The binder covers a largely hydrophobic patch of its target, formed by one face of a helix and two neighbouring loops that carry leucines, with a few charged side chains around the rim. The target is a pyridoxamine 5'-phosphate oxidase N-terminal domain-containing protein from Alcaligenaceae. The binder is an 81-residue minibinder with two helices joined by a loop.

Target sequence: MNQSMAEQTAKNAELATKLQALHQQPSLMIASLNADGSPLISYAPFYERDGVFYVFVSLLAEHTPNLLERPQASVMLLRDEATTTNHFVRERVRYEVVCRPVAREEAVYESILQGLEQKQGRIVALLKSLADFYLIALEPTVGNLVVGAGAAYRFKAGESAFEQVRGR

Starting binder: HTEAERIREALQEEARLIRIVLAFLEALVARAQRVVDGHRRGEKNPAPPGEFNFNEEELALAKRALERMQRRYAEVQRRLS

Here is the predicted structure of the unmutated complex.
């Protein structure tokens, strides 16, 4: 067995573990586009199923029309500030996502909201009776994982093949 | 904990969550009302940029949702009293 291949396999496993830890955060940051093209930063609690992030968001929040009307966005999951030892290299993953509304008529709608309720609490059950809340799938395409200084990696969402990004 | 105590604790938590939802609905109705009032006055763009352009039907739905949740809250409070 090639020693370089064994080293890459072990590295990919280590990175996948760190990535999964980041996916355990209760909410994610969202970068979306306003109608005038200016950026908007926001966040939402989420539920993950089969590699897709689901958010349940109100028309009161400016990100909701953005995600519905301009479906390309970015999301970020960050290690907590309290457990970060060097904030210049805070552990994080950023994904490019394509947004897809999940209609109430879809078979998975109720099961996804049940998962969100299990993760975020019983308030979800009250919110789902409101007409101004939308369930949106944030379907990741490409990820960028940072786990330390000089330790940035690019990968396709759902794959465990991480390519180190060299500095410019 | 007795059965009665478990029921009371569940109702207290339900009331707390309903207050959060009522705050959302009150904000929704207030914003929808402002936008619809602008439409009624003939304003060209009554919704501020980046905000949803509520219509009459959406305002009515928001008001009905608020009224339903207010009734649910009152019932929970009655059971706690």
């Amino acid at each position: 067995m090639n020693q370089s291949m064994a080293e890459q396999t072990a590295k990919n496993a280590e990175l996948a573990t760190k990535l999964q830890a980041l996916h355990q955060q209760p909410s994610l940051m969202i970068a979306s586009l306003n109608a005038d093209g200016s950026p908007l930063i926001s966040y939402a609690p989420f539920y993950e199923r089969d590699g897709v992030f689901y958010v349940f968001v109100s028309l009161l929040a400016e990100h909701t029309p953005n995600l519905l009307e301009r479906p390309q966005a970015s999301v970020m999951l960050l290690r907590d500030e309290a457990t970060t030892t060097n904030h210049f290299v805070r552990e994080r993953v950023r994904y490019e996502v394509v947004c897809r509304p999940v209609a109430r008529e879809e078979a998975v709608y109720e099961s996804i909201l049940q998962g969100l309720e299990q993760k975020q609490g019983r308030i979800v059950a009250l919110l789902k009776s409101l007409a101004d809340f939308y369930l949106i799938a944030l379907e990741p395409t490409v990820g960028n994982l940072v786990v330390g200084a000089g330790a940035a990696y690019r990968f396709k969402a759902g794959e465990s093949a991480f390519e180190q990004v060299r500095g410019r | 904990h007795t059965e009665a105590e478990r029921i009371r604790e569940a109702l207290q938590e339900e009331a707390r969550l309903i207050r959060i939802v009522l705050a959302f609905l009150e904000a929704l109705v207030a914003r929808a009302q402002r936008v619809v009032d602008g439409h009624r006055r003939g304003e060209k763009n009554p919704a501020p940029p980046g905000e949803f352009n509520f219509n009459e039907e959406e305002l009515a739905l928001a008001k009905r949702a608020l009224e339903r949740m207010q009734r649910r809250y009152a019932e929970v409070q009655r059971r706690l009293s």

All structures and effects on binding described here are computed predictions, not bench measurements. Target residues are always marked as such, and all others belong to the binder.

The first candidate carries F52H in the loop, where F52 rests against target L59. For this variant, the predicted interface is far better than that of the starting design. H52 keeps the contact with target L59, and L61 on the second helix now meets target A131. The smaller, more polar ring may let the loop and helix settle more favourably. This candidate becomes the current lead.

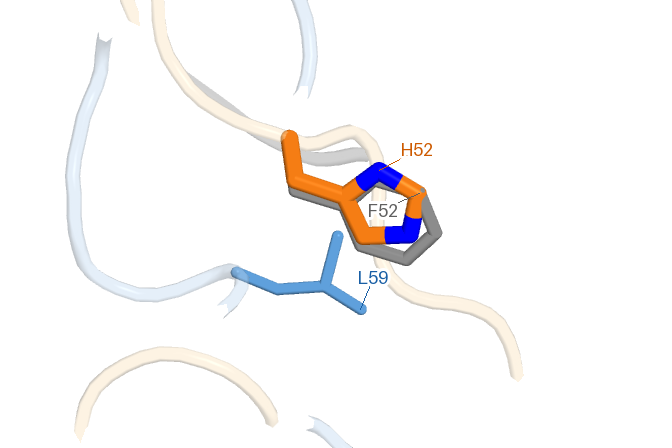
F52H beside target L59, with the old side chain in gray, the new one in orange and the target in blue. Dashes in these pictures mark polar contacts in a single prediction; the description keeps to bonds found in a majority of the models.

R72W replaces a second-helix arginine that only grazes target L126. The binder bearing it is predicted to engage the target far less tightly than the current lead does. No reliable bound arrangement emerges, perhaps because a rigid indole fits poorly where a flexible, charged chain sat. R72 stays.

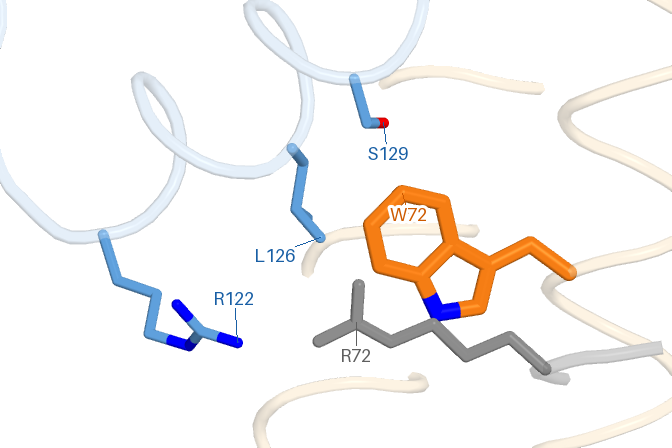
R72W with target R122, L126 and S129.

The next candidate pairs A27I on the first helix with M69V on the second. A27 lightly brushes target L60, as M69 does target L126. In terms of modelled binding, the variant is severely impaired. I27 leans on target L60, but V69 has no stable contact, the binder shifts, and the salt bridge from E14 to target R122 disappears. Both new residues are β-branched, which helices tend to disfavour, and either could be responsible.

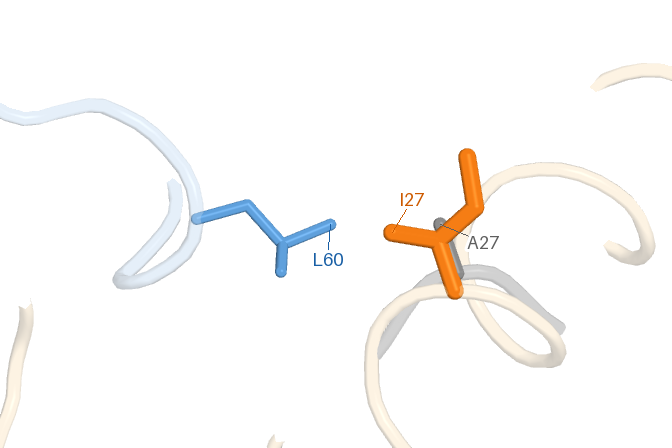
A27I next to target L60.

L28E puts an acid on the first helix, where leucine lies against target D132. With this substitution in place, the binder is expected to hold the target much more loosely. E28 sits against target L60 instead, and the interface rearranges. I18, V21 and F54 pick up target L126, L127 and L60 respectively, while E14, I20 and R31 lose target R122, I123 and L60. Repulsion from target D132 is a plausible cause.

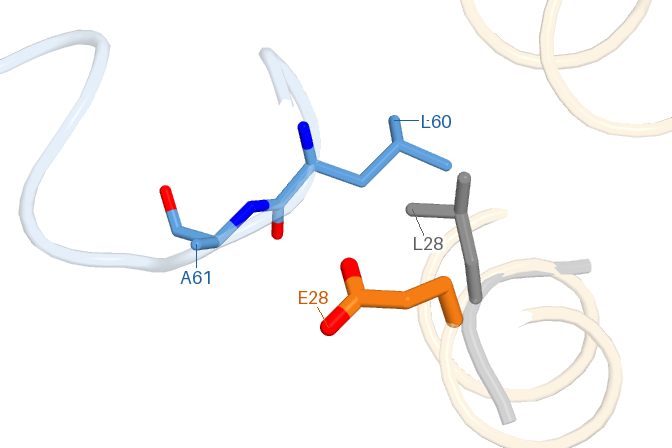
L28E with target L60 and A61, the old binder overlaid on the new pose.

L28M swaps the same leucine, next to target D132, for a longer, unbranched hydrophobic chain. If it is introduced, the computed verdict for binding is impairment. M28 touches both target L60 and target D132, so the contacts do not explain the drop. Holding a flexible methionine still may carry a cost.

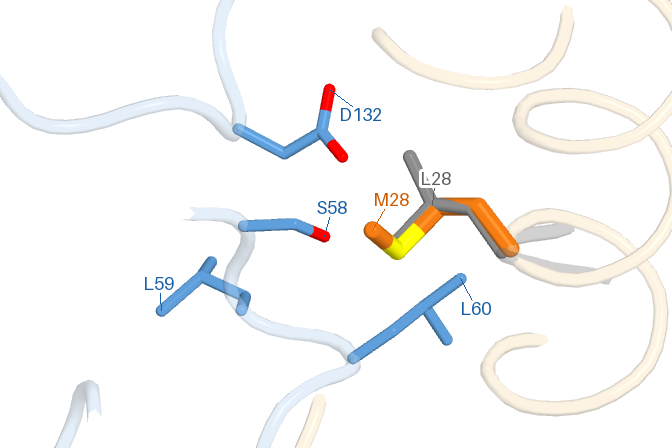
L28M among target S58, L59, L60 and D132.

L28W brings a large aromatic ring to the leucine's place against target D132. One would expect this variant to bind far more weakly than the current lead. W28 reaches target L60, A131 and D132, but binder L61 loses its hold on target A131. The indole probably crowds the second helix away. L28 stays.

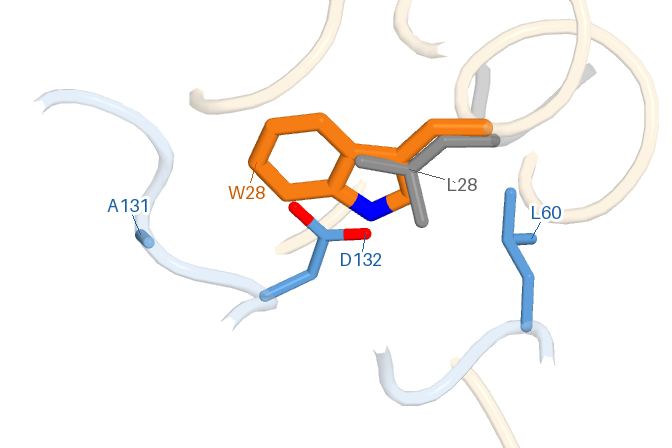
L28W with target L60, A131 and D132.

E14Q and E58W together remove an acid from each helix. E14 forms the salt bridge to target R122, while E58 hardly meets target L59. For this variant, the modelled interface is far worse, and the binder cannot be placed with confidence. The lost charge pair, the added bulk or both may be to blame.

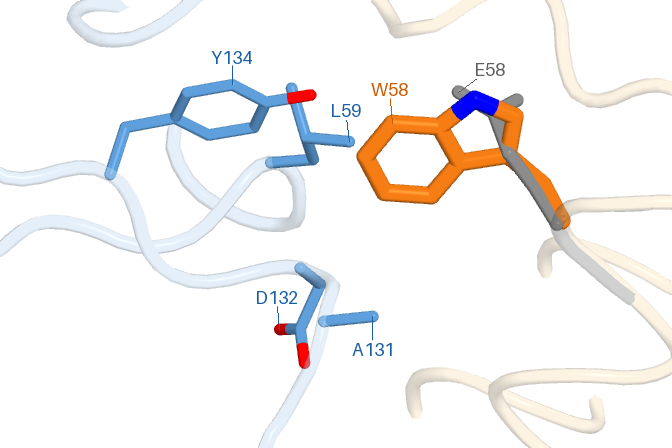
E58W near target L59, A131, D132 and Y134, overlaid on the earlier design's pose.

R72F puts a phenyl ring where arginine skims target L126. The binder bearing it engages the target much less tightly than the current lead in the prediction. F72 makes the same marginal contact, which leaves the size of the loss unexplained. As with tryptophan, the ring may give up a well-solvated charge without becoming usefully buried.

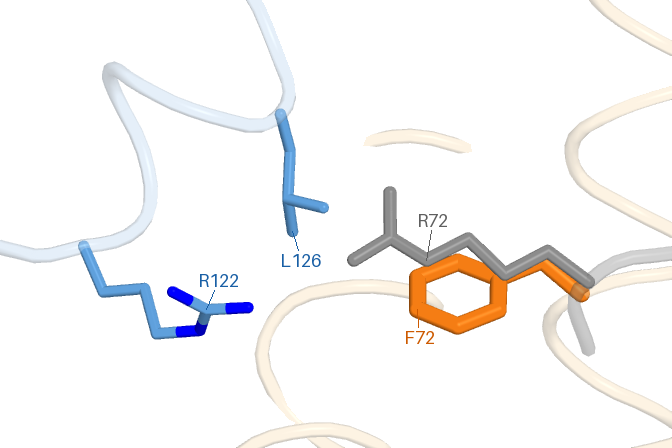
R72F with target R122 and L126.

V21W enlarges a first-helix valine nestled against target I123 and L126. Predicted binding is badly impaired, and no dependable pose is found. The valine likely fills a space too tight for tryptophan.

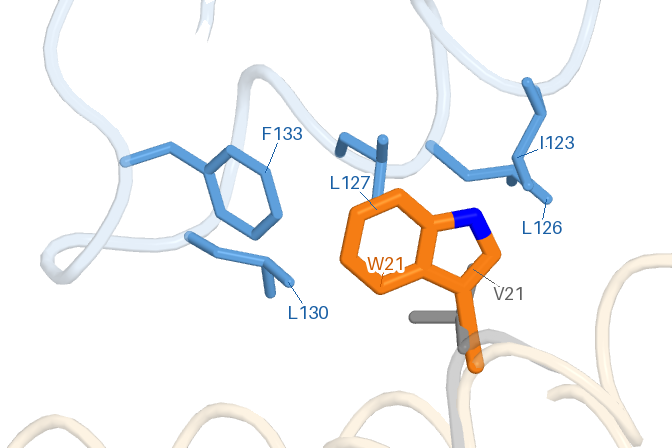
V21W among target I123, L126, L127, L130 and F133, overlaid on the earlier design's pose.

H52V changes the loop histidine that lies on target L59. Once valine is there, the binder is computed to bind far more loosely and has no well-defined position on the target. Since phenylalanine also ranks well below histidine, this site seems to reward a compact polar ring over hydrophobicity alone.

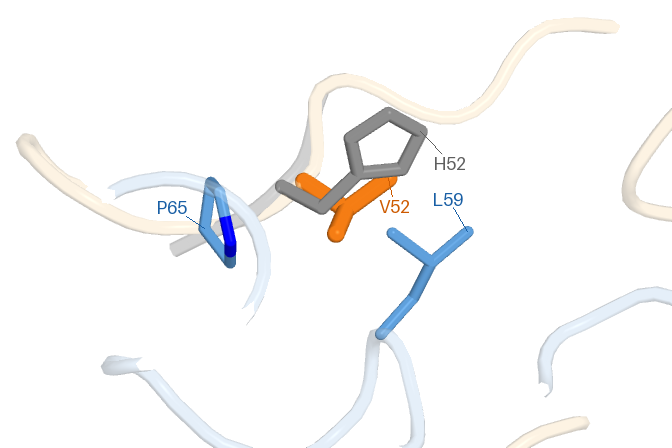
H52V with target L59 and P65, overlaid on the earlier design's pose.

E14K reverses the charge that pairs with target R122, and it comes with R68I, at a second-helix arginine in faint contact with target S129. If both are introduced, the predicted verdict is a large impairment. No trustworthy complex forms. K14 could repel target R122, although its effect cannot be separated from that of I68. The current lead still carries only F52H.

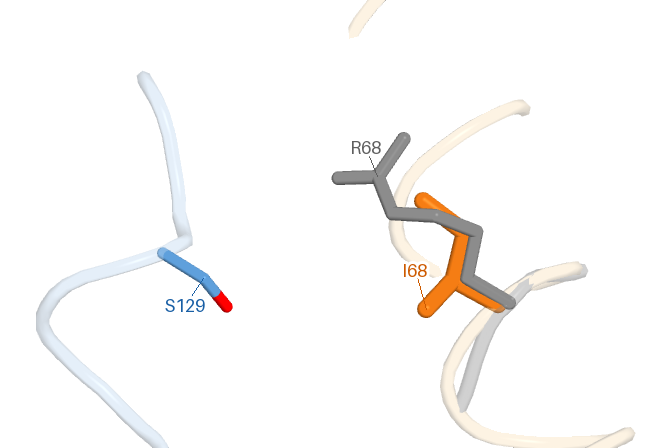
R68I beside target S129, overlaid on the earlier design's pose.

F24L and R31K trim two first-helix residues that both press on target L60. One would expect this variant to bind more tightly than the current lead. L24 only brushes target L60 and L127, K31 stays on target L60, and A27 now closes against that leucine too. Less bulk may let the helix sit closer, though neither substitution can be credited alone. Both join F52H in the current lead.

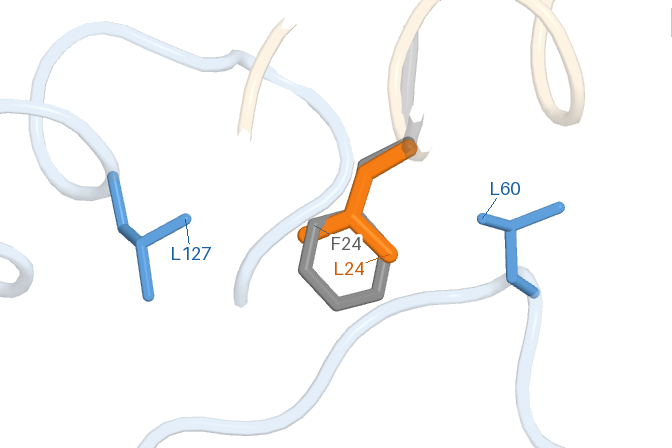
F24L with target L60 and L127.

L28S shortens the leucine, which in this background touches target L60 and D132. For this variant, the interface is predicted to be worse. S28 forms a hydrogen bond to target D132 and V21 reaches target L130, but R72 comes close to the like-charged target R122. The hydrogen bond apparently does not repay the lost leucine packing, so L28 is kept.

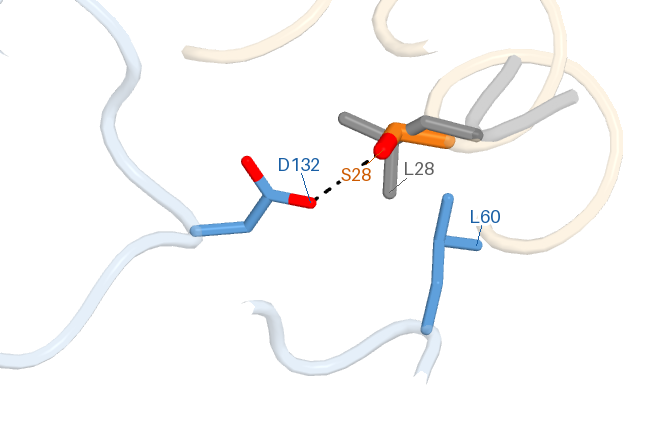
L28S with target L60 and D132.

A65D adds an acid to the second helix, where alanine scarcely reaches target L130. The binder bearing it is modelled to engage the target more tightly than the current lead does. D65 lies against target L130 and forms a hydrogen bond to the backbone of target A131, while R72 settles onto target L126. A carboxylate is a good acceptor for a loop's backbone NH, and these gains seem to outweigh the nearby negative charge of target D132. A65D is carried forward.

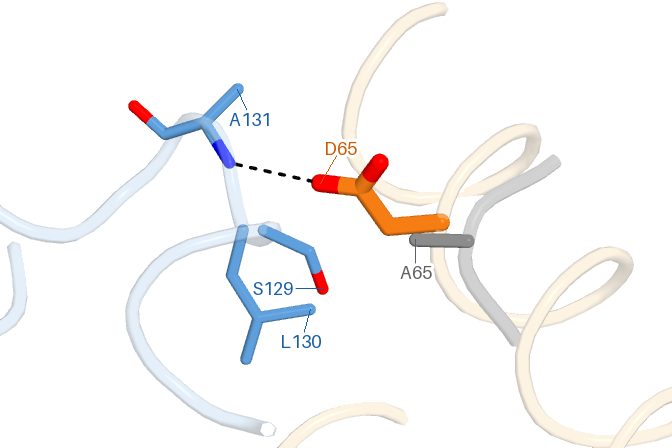
A65D with target S129, L130 and A131.

R72P replaces the arginine now resting on target L126. Predicted binding is essentially unchanged. P72 makes no lasting contact and I20 loses target I123, but the salt bridge from E14 to target R122, absent in the current lead, returns. These shifts may offset each other, even though proline usually strains a helix. The current lead keeps R72.

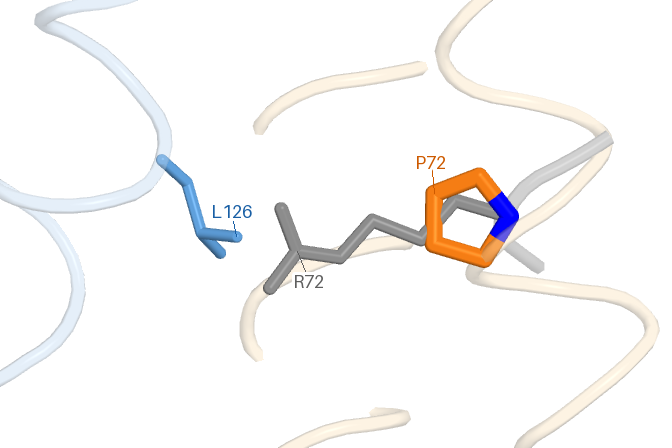
R72P beside target L126.

E51N neutralises a loop acid close to target E62, and D65P accompanies it, replacing the aspartate that touches target L130 and bonds to target A131. With both in place, the binder is expected to bind far more loosely. N51 just grazes target E62, and P65 keeps target L130 but lacks the hydrogen bond. I18 and R72 both leave target L126. New hydrogen bonds, from K31 to the backbone of target L60 and from R68 to target S129, do not appear to compensate. A mid-helix proline is a plausible cause, but neither substitution is tested alone.

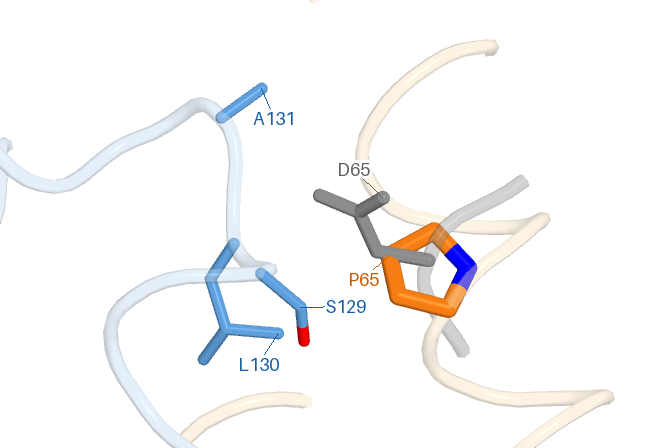
D65P with target S129, L130 and A131.

The best design of the series carries F24L, R31K, F52H and A65D. It is predicted to bind far better than the start, and its interface is modelled with confidence.

Final binder: HTEAERIREALQEEARLIRIVLALLEALVAKAQRVVDGHRRGEKNPAPPGEHNFNEEELALAKRDLERMQRRYAEVQRRLS

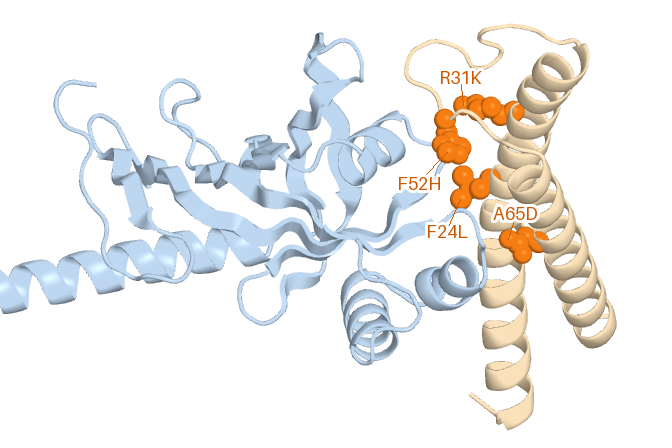
The final complex, with the target in pale blue, the binder in pale orange and the side chains that differ from the start as orange spheres.

Against this target, the predictions favor a first helix with a face of modest aliphatic side chains. L17, I18, I20 and V21 cover the target helix around R122, I123 and L126, and binder L25 meets target L130. Position 28, beside target D132, does better with leucine than with glutamate, methionine, tryptophan or serine. Around target L60, the preferred set is A27 with the L24 and K31 pair.

In the loop, the predictions favor histidine at 52, which shares target L59 with F54. On the second helix they favor aspartate at 65 to bond with the backbone of target A131, with binder L61 packed alongside and M69 and R72 on target L126. They disfavor tryptophan at 21 or 28 and aromatic rings at 72. Removing the acid at 14, placing β-branched residues at 27 and 69, and putting proline at 65 also look risky, though that evidence comes only from paired substitutions.